Q: What is the target, and where does the binder sit?

A: It is a SurA N-terminal domain-containing protein from unclassified Acidobacteriota, possibly just one domain of it. The site centers on an exposed strand near the N-terminus, flanked by loops and helices. All structures and outcomes here are computed predictions, with nothing measured in a laboratory.

Q: Here is the target sequence: MCAVAPPAAGAAQIELDRIVSRVGGQIITQSDIRRARTLRLVDDVSSDQAAQRALETRMLILSELGRAAPLPPISDDDLATRRAEWTSAVGGEAKAEALLAQQGMSRTELDAWLQDDLRVQAYLRRQFGMLPEAERGRAISDWLSRLRQRSDLR

And here is the starting 75-residue minibinder: SKELAEKILKFIKKNEYLVLELFKKIGEEFGADELIFVIDPETGQFIIKSPDKKFEEETKEINELVRKAIEEEER

Modelled complex:
Amino acid sequence: MCAVAPPAAGAAQIELDRIVSRVGGQIITQSDIRRARTLRLVDDVSSDQAAQRALETRMLILSELGRAAPLPPISDDDLATRRAEWTSAVGGEAKAEALLAQQGMSRTELDAWLQDDLRVQAYLRRQFGMLPEAERGRAISDWLSRLRQRSDLR
Amino acid sequence: SKELAEKILKFIKKNEYLVLELFKKIGEEFGADELIFVIDPETGQFIIKSPDKKFEEETKEINELVRKAIEEEER
């Protein structure tokens, strides 16, 4: 008898969020992915899956950076340049302000995010910049694969 | 129940950052890699679900606390 409507059919529950990944004691939620795509906080915003992978990769690199010899401080000029690039990428200052408000991200939080972008870039230059250009991509990819395995990411 | 669902959604939008941050902290406390945060629009209850029942006991405790906190806020 399949005519009985289960109580779960009346449970039109609304999903507010979900955990999609865990990196070194930190979690990534669906809301983190949506925020990163909307604010273009990662390079690949073409899909939830791509943005999730970019967030995981970023967290893995920052974790390795935290255990490594310190990088030189990021200069105010480099941060200002990165901020201008980001502002242009999201459509200008007015759009940037609106998007940050919509997503609940302060200017201070954005600046910290962009500073970490520059730290990631600087770390990768230190680790792989002496390799011939043709080898760099594969070396980084192989290294990231080892980091992901160590963290039980797929 | 439609009117109640709309009020609950309005409340969530007003408090979205706080509610989502609480969910993240709960996930970190459990050491969880799989939790789903939902709301029942008929009752207004926030529910944290554990797929495959991996964190079932932890979620039962938290769901009771969240329910009580919401009831206290609505008074």
């Amino acid at each position: 008898m399949c005519a009985v409507a289960p109580p779960a059919a009346g449970a039109a529950q609304i999903e507010l969020d979900r955990i999609v990944s865990r990196v070194g004691g930190q979690i990534i939620t669906q809301s983190d992915i949506r925020r990163a795509r909307t604010l273009r906080l990662v390079d690949d915003v073409s899909s939830d899956q791509a943005a999730q992978r970019a967030l995981e990769t970023r967290m893995l690199i920052l974790s390795e950076l935290g255990r490594a010899a310190p990088l030189p401080p990021i200069s105010d000029d480099d941060l200002a340049t990165r901020r201008a690039e980001w502002t242009s990428a999201v459509g200008g200052e007015a759009k940037a302000e609106a998007l940050l408000a919509q997503q609940g991200m302060s200017r201070t939080e954005l600046d910290a995010w962009l500073q970490d972008d520059l730290r990631v870039q600087a770390y990768l230059r230190r680790q792989f910049g002496m390799l011939p250009e043709a080898e760099r991509g594969r070396a980084i990819s192989d290294w990231l694969s080892r980091l992901r395995q160590r963290s039980d990411l797929r | 129940s439609k009117e109640l669902a709309e009020k609950i959604l309005k409340f969530i939008k007003k408090n979205e950052y706080l509610v989502l941050e609480l969910f993240k902290k709960i996930g970190e406390e459990f050491g969880a890699d799989e939790l789903i945060f939902v709301i029942d629009p008929e009752t207004g209850q926030f529910i944290i679900k554990s797929p495959d029942k991996k964190f079932e006991e932890e979620t039962k405790e938290i769901n009771e606390l969240v329910r009580k906190a919401i009831e206290e806020e609505e008074r």

How do they meet?

A: Binder L35, F37 and I39 form backbone hydrogen bonds along the target strand, from I14 to I19. Binder I12, F37, I39 and F46 gather around target L16. The binder's second helix lies alongside, with F23 against target D17, R18, I19 and T29, and K24 forming a salt bridge with target D32. Each step mutates the best design so far, called the template, and is compared with it.

Q: What does I39->F do, in the binder's first strand?

A: It is predicted to boost binding, and becomes the template. The residue keeps its backbone bond to target I14 and its packing on L16, though it stops packing on I14. Binder D40 now touches target Q13. The larger nonpolar ring may cover L16 better.

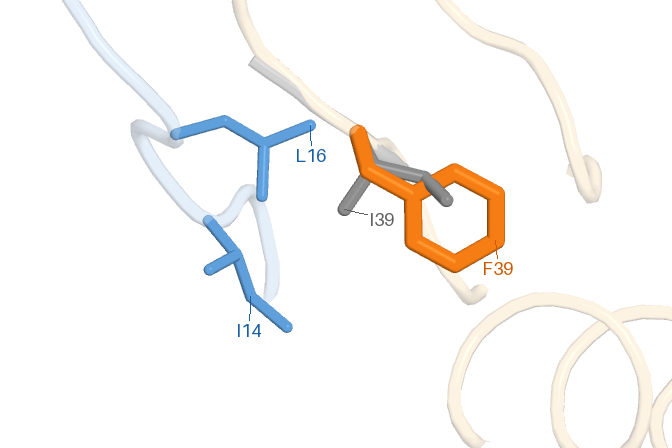
I39->F beside target I14 and L16, with the old side chain gray, the new one orange and target residues blue. Only one of the repeated predictions is pictured each time, with dashes for its possible hydrogen bonds; a bond that most other predictions lack is treated as absent in the text.

Q: And A32->N, in the loop before that strand?

A: Predicted affinity is lower, so it is dropped. Alanine only grazes target I19, R22 and I27, and asparagine grazes just the first two. Binder G27 and D33 gain polar contacts with target R22, but binder K24 leaves target T29 and binder P41 leaves target I14. The larger side chain may disturb how the loop sits.

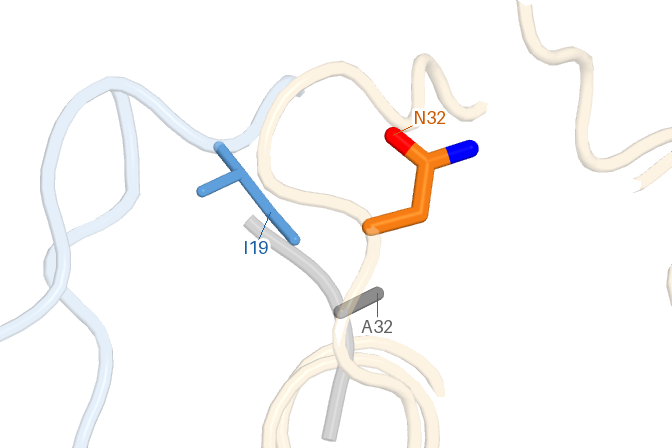
A32->N near target I19.

Q: What about Y17->W and E28->K in the second helix, with F37->L in the strand?

A: The combination is a predicted loss and is not kept. Tyrosine rests on target G104, whereas tryptophan finds no stable partner here. K28 still touches target I27, and L37 retains the strand pairing and packing on target L16. Binder P41 loses target A12 and I14. No single mutation can be blamed.

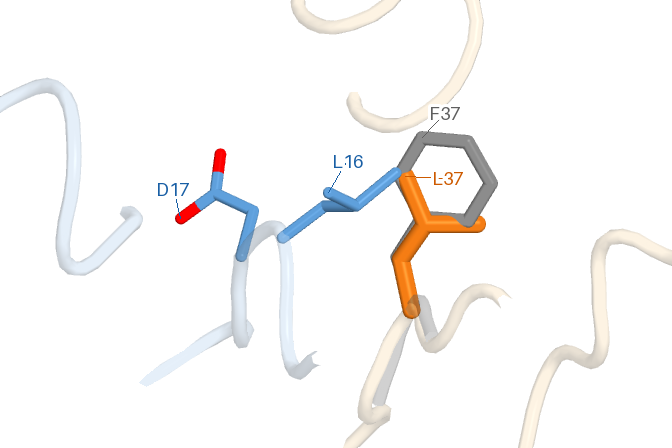
F37->L beside target L16 and D17.

Q: Suppose Y17->W and E28->K come with the loop mutation F30->V?

A: This set is predicted to boost binding, and all three enter the template. W17 now lies against target S31, R35, Q103 and G104 and hydrogen-bonds to the Q103 backbone, a setting that suits a broad ring with a hydrogen-bond donor. K28 only skims the target. Where F30 had no lasting contact, V30 joins binder G27 and A32 in backbone hydrogen bonds to target R22. Binder V38 and K49 lose some contacts. The credit belongs to the set, and tryptophan's fit seems to depend on the accompanying changes.

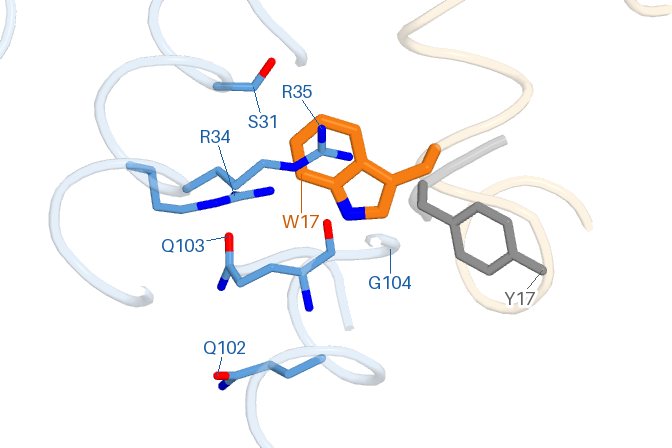
Y17->W among target S31, R34, R35, Q102, Q103 and G104.

Q: How does F37->L fare alone?

A: Predicted affinity is about the same, and F37 stays. Leucine preserves the backbone bonds to target L16 and D17 and the packing on L16, giving up only the packing on D17. An aromatic ring appears optional here in this template.

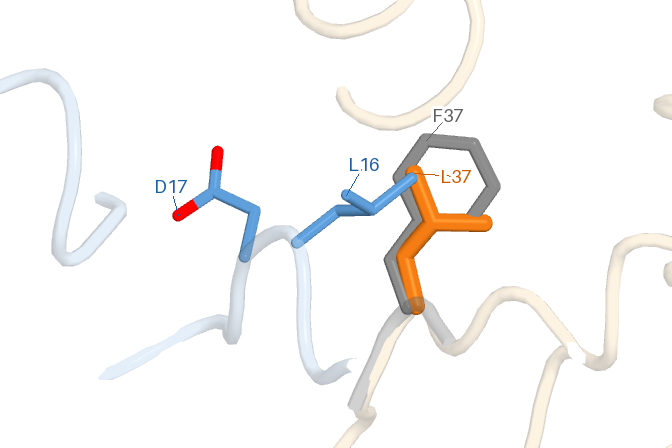
F37->L next to target L16 and D17.

Q: What happens with L9->V in the first helix, plus A32->G and L35->I in the loop?

A: There is no clear predicted change, so the template stands. Binder position 9 loses only a faint touch on target I14. G32 keeps the bond to target R22, which needs no side chain, and I35 pairs with and packs on target I19 as leucine does. A new salt bridge from binder E21 to target R35 brings no evident net benefit.

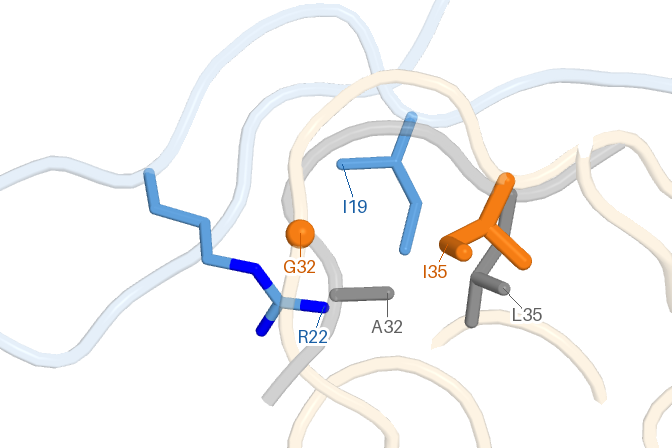
L35->I and A32->G with target I19 and R22.

Q: How about G31->A, F37->Y and E42->R?

A: They bring a large predicted loss and are discarded. In the template, loop residue G31 brushes target R22, F37 packs on target L16 and D17, and loop residue E42 touches target A11. The mutant has no reliable modelled pose, so contacts cannot explain the result. A restricted turn or a buried hydroxyl is only a guess.

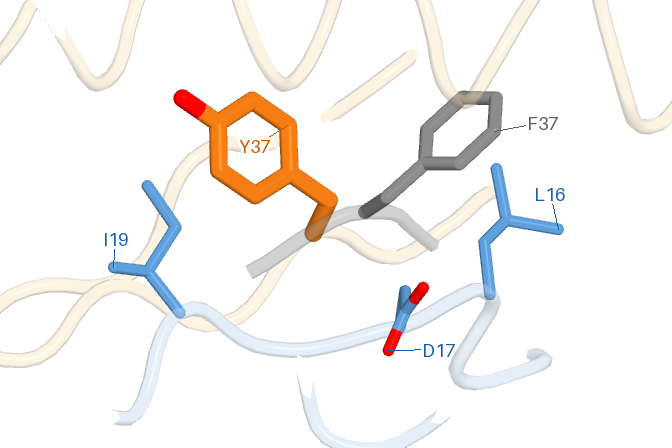
F37->Y with target L16, D17 and I19.

Q: And L35->M, V38->A and F39->H, along the pairing stretch?

A: Predicted affinity is far lower, and none is kept. M35 and H39 preserve the backbone bonds and the packing on target I19 and L16, but A38 largely loses valine's contact with target Q13. Binder I12 also leaves target L16, and binder V30 loses target R22. A more polar ring and a smaller neighbor may weaken the nonpolar cluster, though their effects cannot be separated.

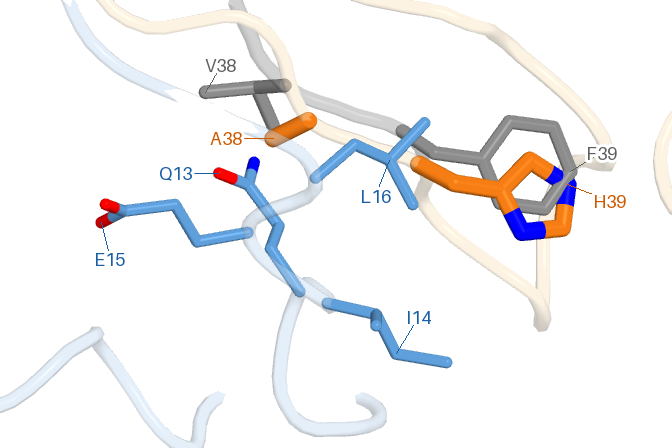
F39->H and V38->A along target Q13, I14, E15 and L16.

Q: What comes of V30->D, F37->M and F39->M?

A: They are predicted to diminish binding sharply, leaving the template unchanged. D30 loses the backbone bond to target R22, and its negative charge finds no lasting partner. Both methionines keep the strand pairing, but M37 moves its packing from target L16 toward I19. The binder shifts, with W17 leaving target S31 and R35. Flexible chains may position the strand less firmly than the rings do, or the loop change may be responsible.

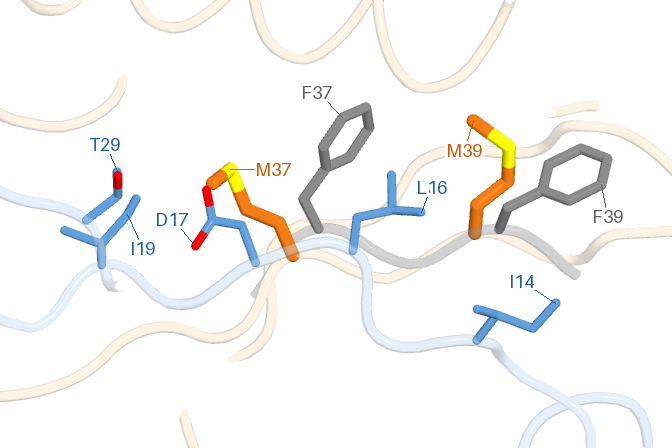
F37->M and F39->M with target I14, L16, D17, I19 and T29.

Q: What does F23->P do in the second helix?

A: It gives a large predicted loss and is dropped. Phenylalanine covers target D17, R18 and I19, while proline scarcely reaches D17 and I19. Binder F37 picks up target R18 and I19, but W17 loses target S31, R35 and its bond to Q103. Proline removes bulk and a backbone hydrogen-bond donor, so it probably harms both the packing and the helix.

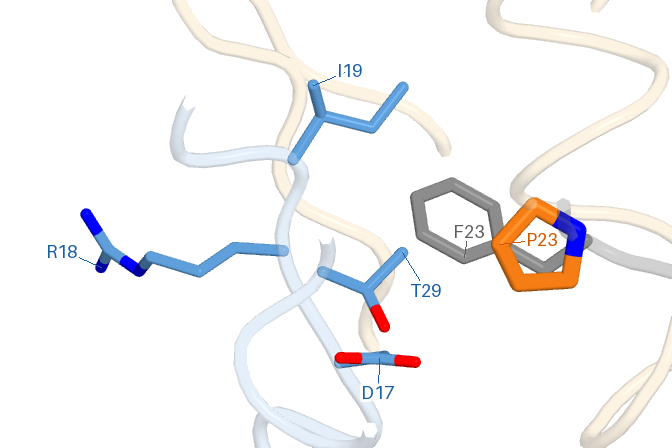
F23->P facing target D17, R18, I19 and T29.

Q: And E42->I, in the loop after the first strand?

A: Predicted affinity is lower, so glutamate stays. Both residues touch target A11. Elsewhere, binder K24 loses target I27, while binder F23 gains target T29 and binder K49 bonds to target Q13. These exchanges offer no clear explanation, though a branched nonpolar residue may suit this loop poorly.

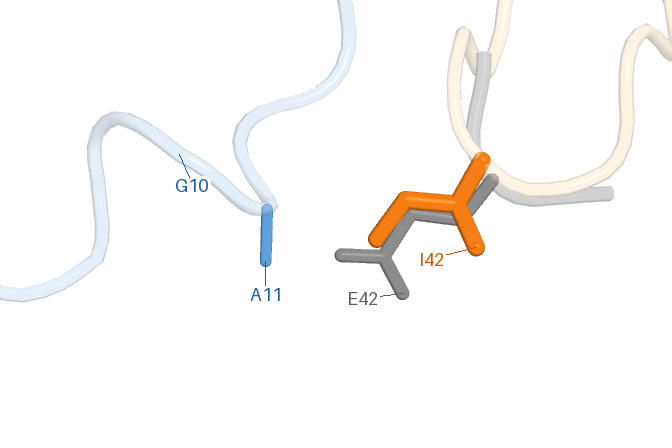
E42->I near target G10 and A11.

Q: What about K13->Y, in the first helix?

A: Predicted binding is essentially unchanged, and the template remains. Lysine has only a glancing contact with target M1, and tyrosine settles on nothing, so the position seems peripheral.

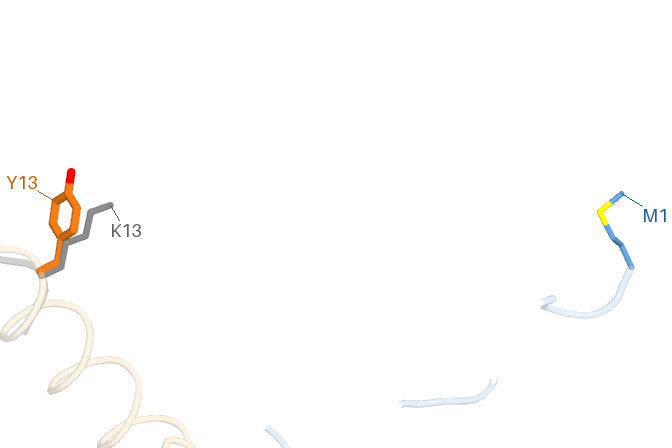
K13->Y near target M1.

Q: How do W17->N, G31->Q and D33->Y fare together?

A: They are predicted to diminish binding greatly and are not carried forward. N17 loses all of tryptophan's contacts with target S31, R35, Q103 and G104. In the loop, Q31 makes no stable contact, and Y33 only grazes target I19 and R22. The binder changes position, with L20 and F23 leaving target D17. Losing the large ring is a plausible cause, but the loop mutations may contribute.

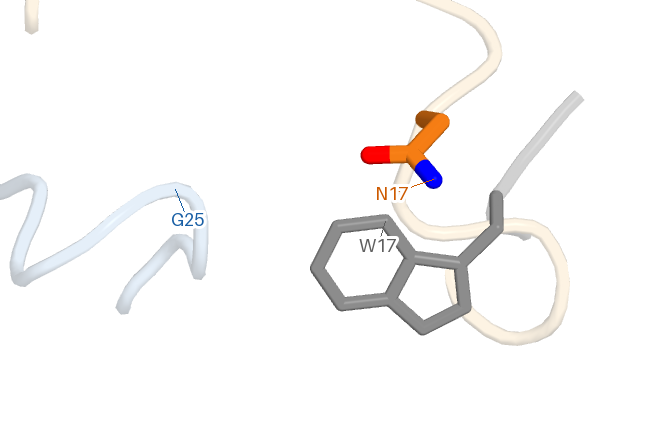
W17->N with target G25, the old binder overlaid on the new pose.

Q: What follows from I12->N, L35->I and V38->F?

A: A predicted loss, so the template holds. Helix residue N12 hardly reaches target L16, on which isoleucine packs. I35 keeps its contacts with target I19, and F38 spreads from target Q13 onto I14 and E15. Since L35->I also occurs in a neutral set, suspicion falls on the polar residue beside L16 or the bulk at 38.

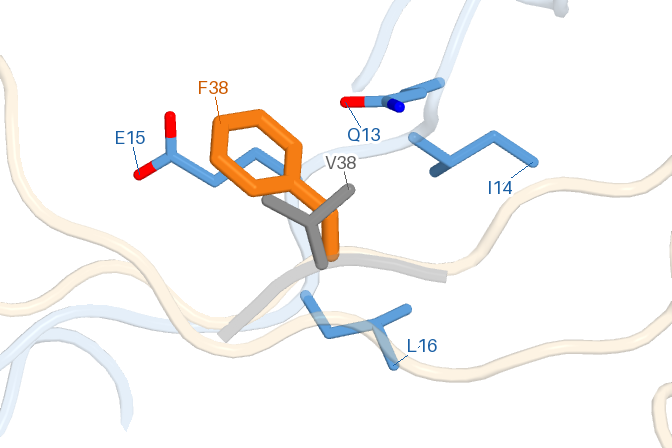
V38->F along target Q13, I14, E15 and L16.

Q: And I36->E, in the first strand?

A: Predicted affinity stays about level, and I36 is retained. Isoleucine lies against target E15 and R18, whereas glutamate only brushes D17 and R18. That packing seems dispensable, perhaps because these charged target residues offer little nonpolar surface.

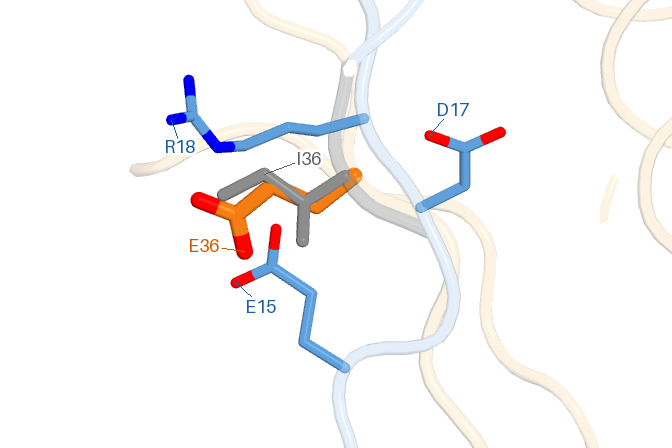
I36->E opposite target E15, D17 and R18.

Q: What does F39->Q do?

A: Predicted affinity falls a long way, so F39 stays. Glutamine still bonds to the target I14 backbone and touches L16, but binder W17 loses target S31, R35 and its Q103 bond. A polar amide is probably a poor partner for leucine, and the disturbance appears to spread across the interface.

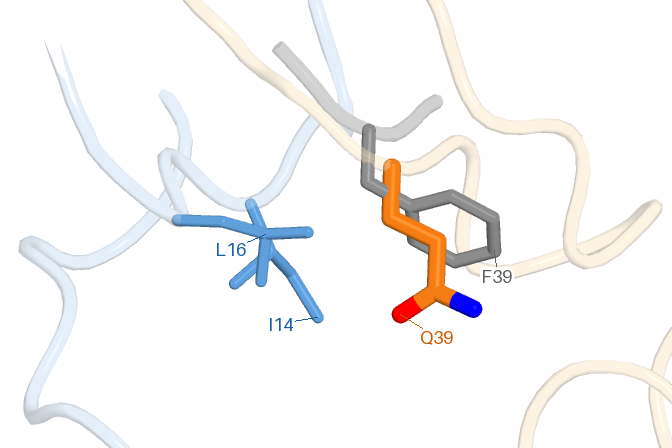
F39->Q beside target I14 and L16.

Q: What about A32->I and D33->N in the loop, with I47->V in the second strand?

A: The result is a large predicted loss, and they are dropped. I32 loses alanine's backbone bond to target R22, N33 only skims target I19, V20 and S21, and V47 gives up a faint touch on target Q13. The pose moves, and W17 again loses target S31, R35 and the Q103 bond. Together with A32->N and A32->G, this suggests that position 32 prefers a small residue.

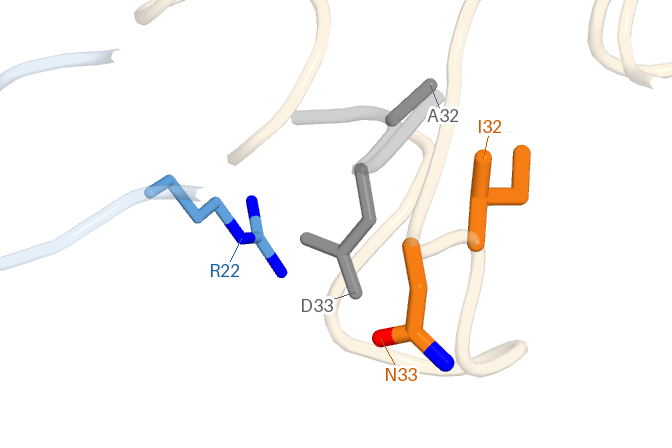
D33->N and A32->I near target R22.

Q: And I12->L, in the first helix?

A: It is neutral for predicted binding, and I12 stays. Both side chains pack on target L16, consistent with their similar size and nonpolar character.

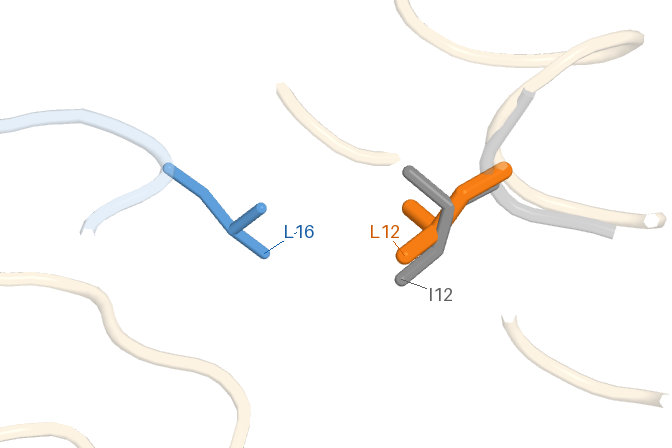
I12->L against target L16.

Q: Which design is best overall?

A: The template carrying Y17->W, E28->K, F30->V and I39->F. Its predicted affinity is far higher than the start's, and its interface is modelled with confidence.

Its sequence is: SKELAEKILKFIKKNEWLVLELFKKIGKEVGADELIFVFDPETGQFIIKSPDKKFEEETKEINELVRKAIEEEER

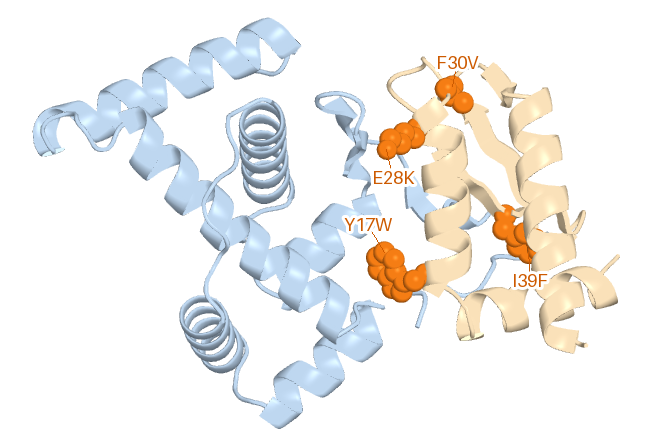
The final complex, with the target pale blue, the binder pale orange and side chains that differ from the start as orange spheres.

Q: What does this target want from a binder?

A: The predictions favor backbone pairing from binder positions 35, 37 and 39 to the target strand, with nonpolar side chains around target L16 and I19. Phenylalanine is the best residue tried at 39, while leucine can stand in at 12 or 37, and isoleucine appears acceptable at 35.

They also favor a second helix with F23 over target D17 to I19, K24 near target D32, and W17 reaching target S31, R35 and Q103. The following loop does best with a small residue at 32 and its backbone presented to target R22. Support for W17 and V30 comes only from combined mutations. Binder positions 13 and 36 tolerate the substitutions tried.

The predictions argue against polar residues facing target L16, proline at binder position 23, larger side chains at 32 and isoleucine at 42. Keeping the strand's hydrogen bonds is not enough, since several designs retain them and still show large predicted losses.